# Fitting a minibinder to the helices of FliJ

The surface this binder covered on FliJ, a flagellar protein from Desulfobulbaceae, was made of two helical stretches and the loop at the N-terminus. It mixed hydrophobic side chains with polar and charged ones.

Target sequence: MKPFALHSVLRYRRQLEDAARQELHRALQAEARLLETLARVQTDLAELYAGLDRDRAEGTTADRLVLFAHRISLVREQEQRRLKDVARQRQQVEQKRQVLVKASTDRRILEKLRDQQNANYRQYLDRKETAMLDEIAILSHERRQGGQ

Starting sequence of the 76-residue minibinder: MTKEEILDDIVEQLEAVFEEVERGEEEEDDEDDDEDIIEFELPVNGKPWTRRVRESLLSPDHLVRISELAIKYALL

Here is the predicted structure of the unmutated complex.
């Protein structure tokens, strides 16, 4: 039997690390979707300001200015809500990242322990081989003396 | 707790896990004896502490408990 005592435990820990990586990936995808939504709202807001500036330069009515101000206010509220959504999702990403870091660290600790155990076993085998070769040399010398 | 007390606690908990596994092995004695045997070994006070069990008898719960204890040992 080979001294690979941690194989099943290490396989389990690799599975935990993979699951944590998948959870982080999903959280990052959700962040990306929220950032796309925020960017669209910010584009809408920029277009409203550009339209307002154009109307003011060309001459406009008080009624049109009031309509622009109202729409800008609504879109700015949308922007503030999306900024909060992004902030909450970034907290989720950070939490998932910390879980992955923990899982990766735990897997590495066990890999180091496994490597130490494998190195100790190889040293044991080397010592056993040396002892066996010394025994053979002793027995060959004794046989030569007794063979007379 | 001292390092020696922590180590004793780790070994005691590992013994409890492997006793649960060995109890399951006795209940399933018709299994092939050539199945993968896991040897779990930790140096305890300069002496090897060793347990041998069939890998197939290790439940996910056993693997969680053993892995956490092995990590705790590695961090001593």

The binder laid its second helix across the target's helices, with its first strand and a loop near the target's N-terminus. Every structure and binding effect described here was predicted by computer, not measured.

## 1. S67L

The S67L mutant scored below the starting design. Ser67, in the binder's second helix, had hydrogen-bonded to the target's Arg13 and rested against it. Leucine is bulkier and has no hydroxyl to make that bond, which may explain why the mutant could not be placed reliably on the target.

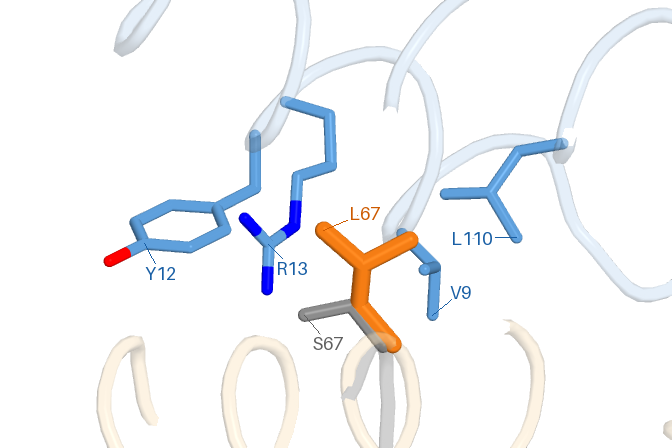
S67L laid onto the earlier design's pose, with the old side chain gray, the new one orange and target Val9, Tyr12, Arg13 and Leu110 blue. Here and below, any dashes link polar atoms that lie close in one sampled model; a bond that most other predictions lack is treated as absent in the text.

## 2. R52I

R52I left predicted binding about the same. Neither arginine nor isoleucine kept a lasting contact with the target from this spot on the binder's second strand.

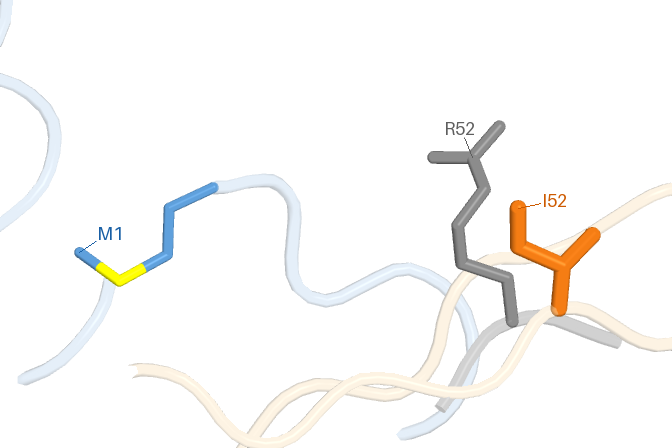
R52I, shown with target Met1.

## 3. L63A, E68K and I71V

Together, L63A, E68K and I71V brought a predicted loss. In the binder's second helix, Leu63 had lain against target Ser8, Val9 and Tyr12, Glu68 had grazed Arg13, and Ile71 had pressed on Asp106, Ile109 and Leu110. The mutant shrank two hydrophobic side chains and reversed a charge near an arginine. Its placement was uncertain, and no single mutation could be blamed from this result.

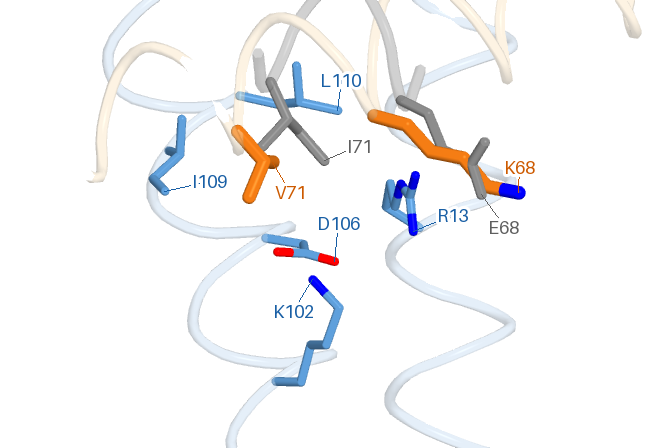
I71V and E68K, with target Arg13, Lys102, Asp106, Ile109 and Leu110.

## 4. A74V

The A74V mutant was expected to be a weaker binder. Ala74, late in the second helix, had only brushed the target's Ile109, and with valine no dependable complex emerged. A branched side chain may have crowded the site or suited the helix less well.

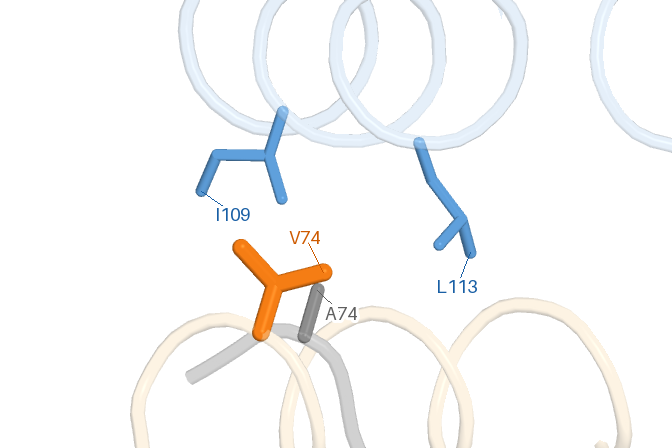
A74V, with target Ile109 and Leu113.

## 5. V64I

V64I scored level with the starting design. Both valine and isoleucine leaned on the target's Tyr12 from the second helix, so the extra carbon apparently added little.

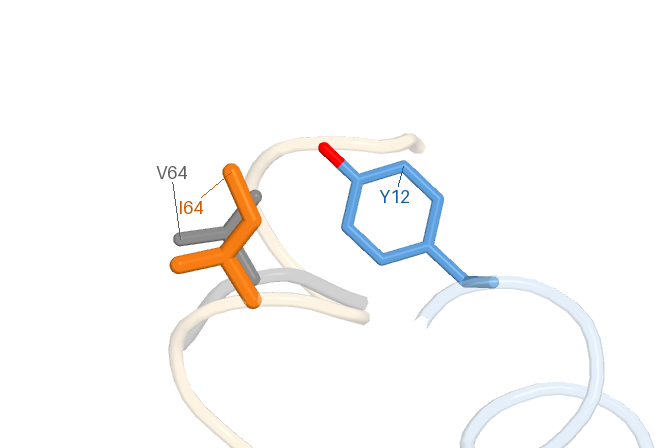
V64I, with target Tyr12.

## 6. E55M

A predicted loss followed E55M. From a binder loop, Glu55 had touched and hydrogen-bonded to target Ser8 and formed a salt bridge with Arg11. Methionine has similar reach but lacks the carboxylate, a likely reason the mutant found no clear position on the target.

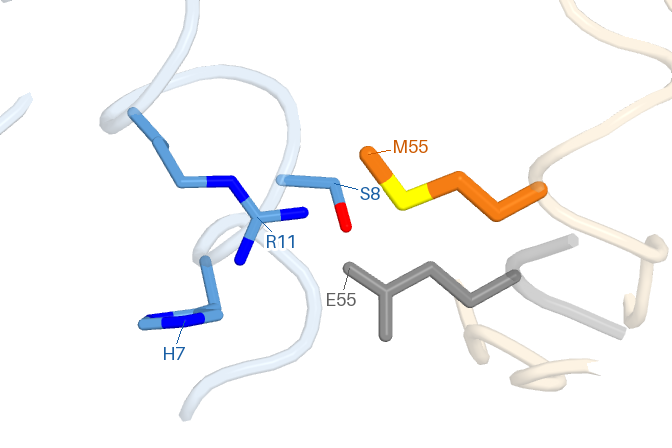
E55M, with target His7, Ser8 and Arg11.

## 7. R52L

R52L made no appreciable difference to the prediction. Like arginine and isoleucine, leucine at this strand position stayed out of steady contact with the target.

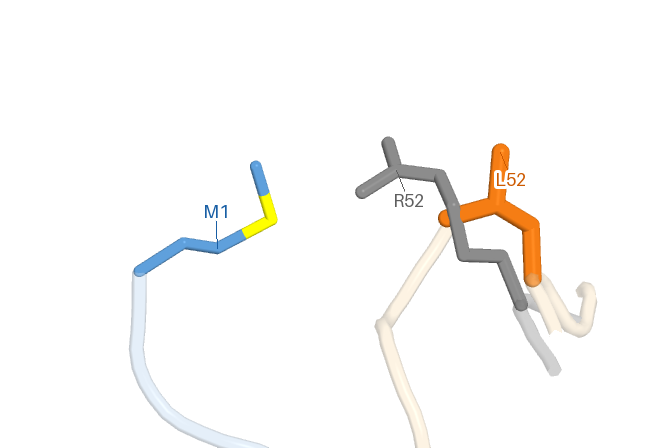
R52L, shown with target Met1.

## 8. I71V

On its own, I71V scored below the starting design. Binder Ile71 had fitted against target Asp106, Ile109 and Leu110, whereas the valine mutant had no trustworthy placement. Removing even one carbon probably left this largely hydrophobic patch underfilled.

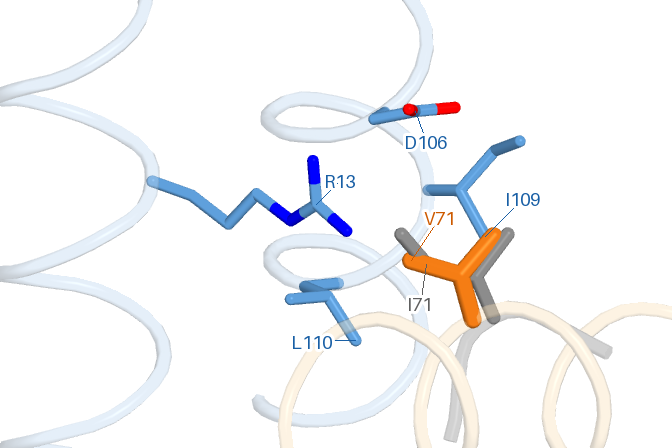
I71V, with target Arg13, Asp106, Ile109 and Leu110.

## 9. S67V

S67V produced a large predicted loss. Valine could not replace serine's hydrogen bond to target Arg13, and the binding arrangement became uncertain. Its branching close to the backbone, awkward in a helix, may explain why it cost more than leucine.

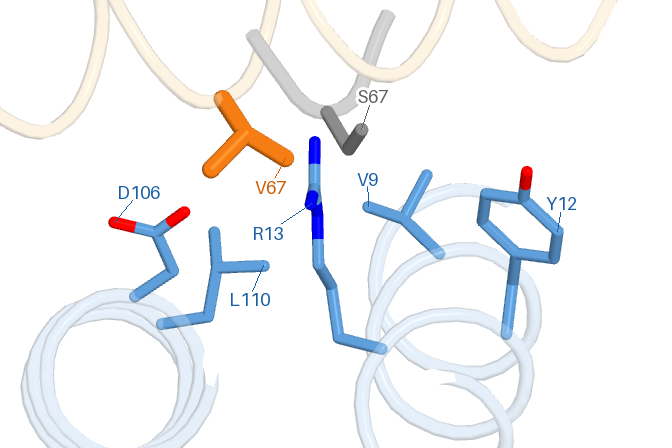
S67V, with target Val9, Tyr12, Arg13, Asp106 and Leu110.

## 10. E39M

The E39M mutant was expected to bind about as well as the starting design. On the first strand, Glu39 had skimmed target Ala5. Methionine instead lay against target Met1, and binder Ile38 picked up target Lys2, but these contacts at the chain's tip seemed to be worth little.

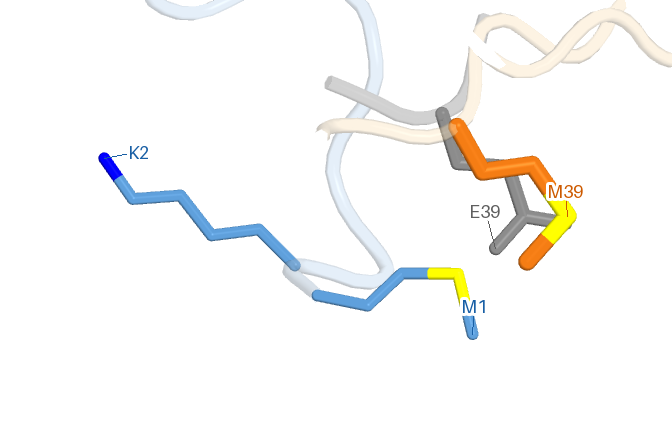
E39M, with target Met1 and Lys2.

## 11. E39D, E41Q and I66L

Combining E39D, E41Q and I66L gave neither a predicted gain nor a loss, so the starting design remained the running best. On the binder's first strand, Asp39 made a backbone-to-backbone hydrogen bond with target Ala5, and Gln41 kept the backbone hydrogen bond to Gln117. In the second helix, Leu66 hardly reached target Val9, where isoleucine had sat snugly. The effects may have cancelled, or each may have been small.

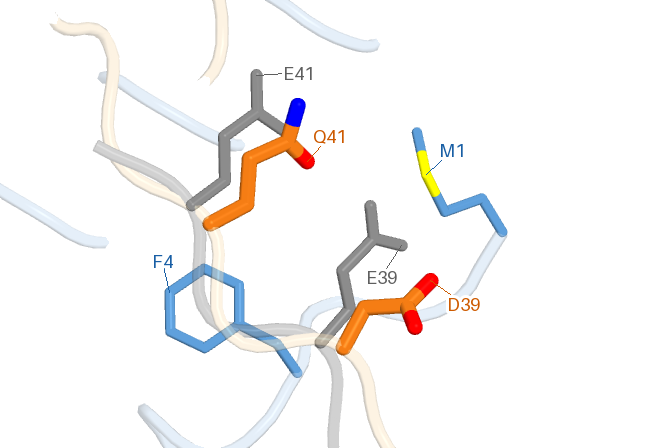
E41Q and E39D, with target Met1 and Phe4.

## 12. L63G

L63G scored above the starting design and became the running best. Leucine had covered target Ser8, Val9 and Tyr12, while glycine only grazed the latter two. Around it, binder Leu58 gained a backbone hydrogen bond to Tyr12, Pro60 settled against that tyrosine, and Val64 gained a backbone hydrogen bond to target Arg13. Binder Glu55 and Val64 lost their packing against Ser8 and Tyr12, respectively. The predicted gain may therefore have come from a reseating of the neighbouring residues.

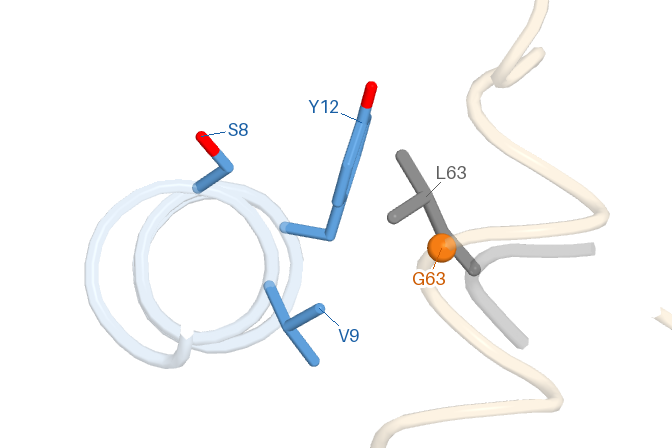
L63G, with target Ser8, Val9 and Tyr12.

## 13. I38V

Added to the Gly63 design, I38V caused a predicted loss. Both side chains made only glancing contact with target Ala5 and Ser8 from the first strand, so the local contacts did not explain it. Farther away, binder Glu55 lost its hydrogen bond to Ser8, and Val64 and Leu75 came off target Leu16 and Ile109, respectively.

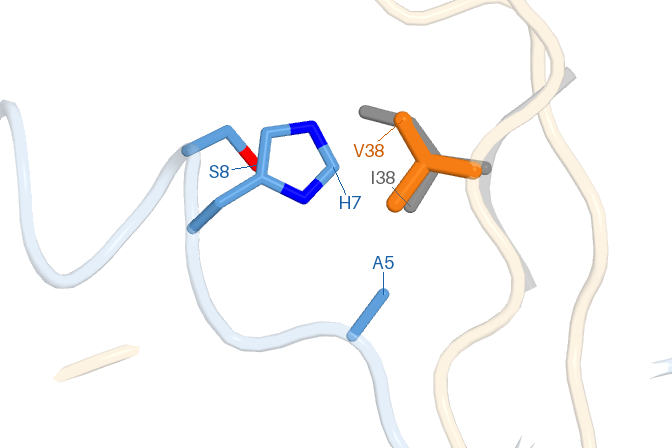
I38V, with target Ala5, His7 and Ser8.

## 14. A70L

A70L was expected to make a stronger binder, and it joined L63G in the running best. Ala70, in the second helix, had scarcely reached target Leu110 and Leu113. Leucine nestled against Leu110, plausibly filling spare hydrophobic space, and binder Phe40 gained contact with target Val9.

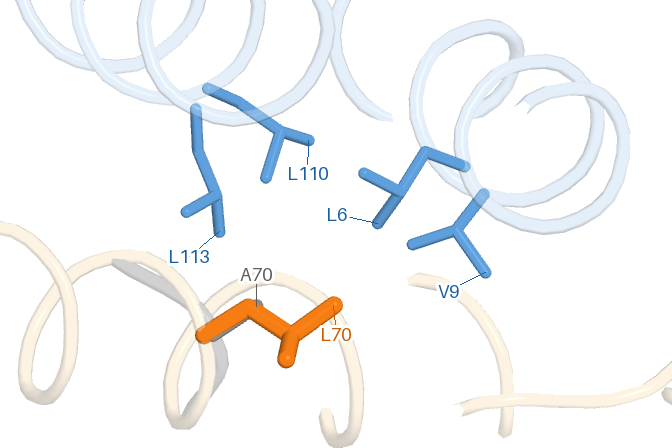
A70L, with target Leu6, Val9, Leu110 and Leu113.

## 15. E12F, S67L and I71V

The mutant carrying E12F, S67L and I71V scored far below the running best. Glu12, in the binder's first helix, had made no regular target contact, but Ser67 had bonded to target Arg13, and Ile71 had met Arg13, Asp106, Ile109 and Leu110. No convincing complex remained. S67L and I71V had each been unfavorable alone, making them the likely causes, though E12F was not tested separately.

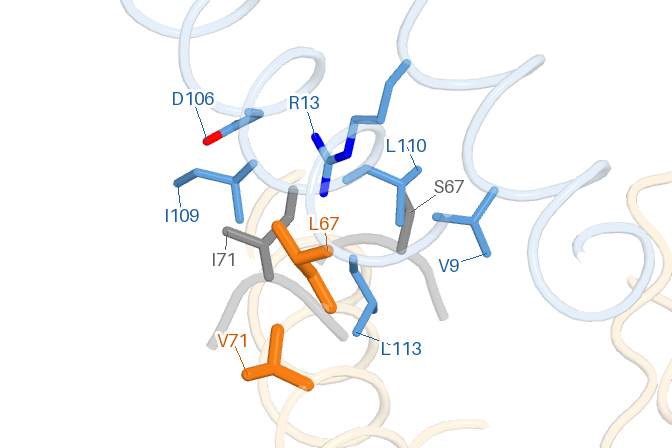
S67L and I71V, with target Val9, Arg13, Asp106, Ile109, Leu110 and Leu113.

## 16. S67A

With S67A, the design was expected to be a much weaker binder. Alanine removed the hydroxyl that had bonded to target Arg13, and the binder's position became unclear. Since alanine is small and suits helices, the missing hydrogen bond was the simplest explanation shared by all three replacements of Ser67.

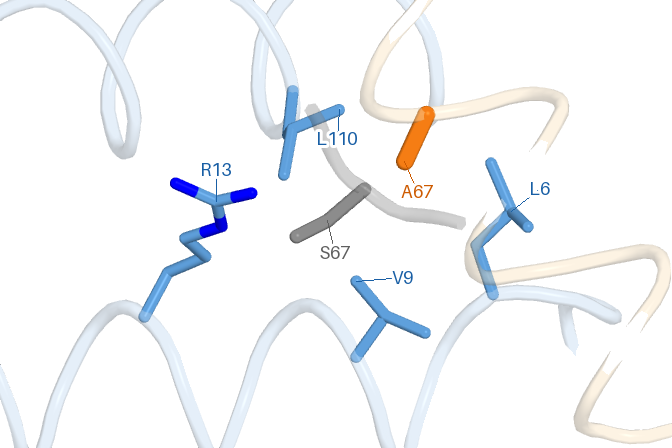
S67A, with target Leu6, Val9, Arg13 and Leu110.

## 17. V64L

V64L scored about even with the running best and was not kept. Leucine preserved valine's backbone hydrogen bond to target Arg13 and its contact with Leu16, and added packing against Tyr12 and Arg13. Binder Ser67 also met target Val9. As with isoleucine, more hydrophobic bulk here brought no predicted benefit.

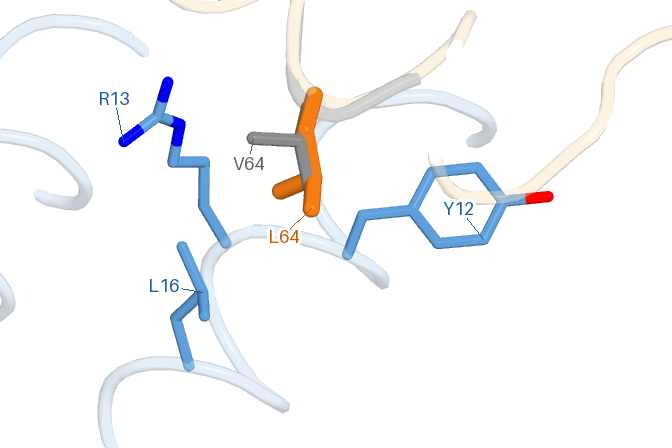
V64L, with target Tyr12, Arg13 and Leu16.

## 18. I38V, G63L and V64D

I38V, G63L and V64D together delivered a large predicted gain, and all three entered the running best. Binder Val38 rested on target Ala5 as isoleucine had, and the restored Leu63 again covered Ser8, Val9 and Tyr12. Asp64 gave up valine's contact with target Leu16 and kept the backbone hydrogen bond to Arg13. It also formed a salt bridge with that arginine, and both touched and hydrogen-bonded to Tyr12.

Along the binder's first strand, Glu39 gained a salt bridge to target Lys2, Phe40 traded Val9 for Leu6, and Glu41 gained a backbone hydrogen bond to Gln117. Binder Pro60 came off Tyr12, and Ile71 off Arg13. Aspartate's polar partnerships offered an attractive explanation, particularly as I38V alone had scored lower and Leu63 had earlier trailed glycine. However, V64D was never isolated, so the credit belonged to the combination.

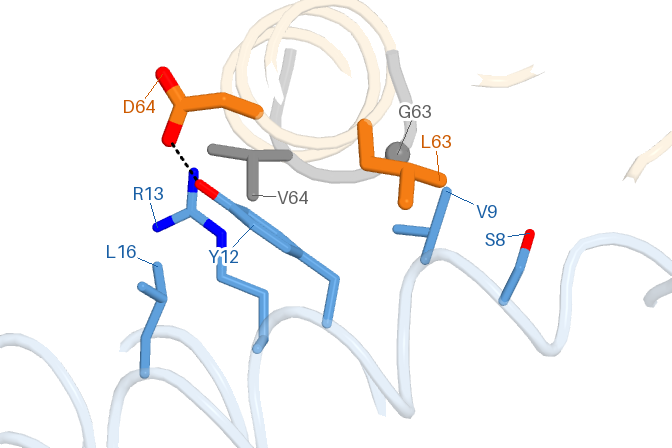
V64D and G63L, with target Ser8, Val9, Tyr12, Arg13 and Leu16.

## 19. I71T

I71T scored far below the running best. Threonine kept contact with target Ile109 and hydrogen-bonded to Arg13, but lost isoleucine's packing against Asp106 and Leu110. Binder Phe40 left target Phe4 and Leu6, and Glu41 left Lys2. New contacts from binder Phe40 and Leu70 to Val9, and a backbone hydrogen bond between Ser67 and Arg13, evidently did not compensate. Like valine, threonine was probably too small for this patch, and it was polar as well.

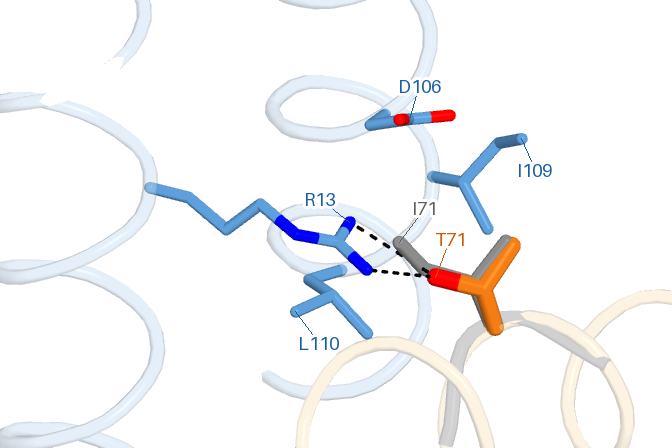
I71T, with target Arg13, Asp106, Ile109 and Leu110.

## The best design

Mutant 18 was the best overall and scored far above the start. It carried I38V, V64D and A70L, with position 63 back at its original leucine.

Final sequence: MTKEEILDDIVEQLEAVFEEVERGEEEEDDEDDDEDIVEFELPVNGKPWTRRVRESLLSPDHLDRISELLIKYALL

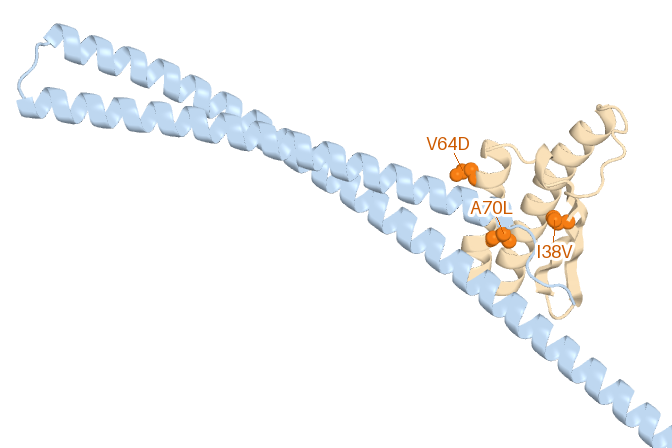
The whole final complex, with the target pale blue, the binder pale orange and the side chains changed by I38V, V64D and A70L as orange spheres.

## What FliJ wants from a binder

The predictions favored a second helix that met the target's Tyr12 and Arg13 with polar groups and its Ile109, Leu110 and Leu113 with hydrophobic ones. The clearest preferences in the binder were serine at 67 to hydrogen-bond with Arg13, isoleucine at 71 to fill the neighbouring patch, and leucine at 70 to reach Leu110. In the loop, they favored keeping Glu55 as a polar partner for target Ser8.

Aspartate at binder position 64 was favored in company with Val38 and Leu63, whose merits may depend on that setting. The first strand completed the modelled interface, with Phe40 against target Phe4 and Leu6, and Glu39 paired with Lys2.

The predictions argued against removing the hydroxyl at 67, shrinking Ile71, replacing Glu55 with methionine or putting valine at 74. They were indifferent to hydrophobic swaps at 39 and 52 and to larger hydrophobic residues at 64.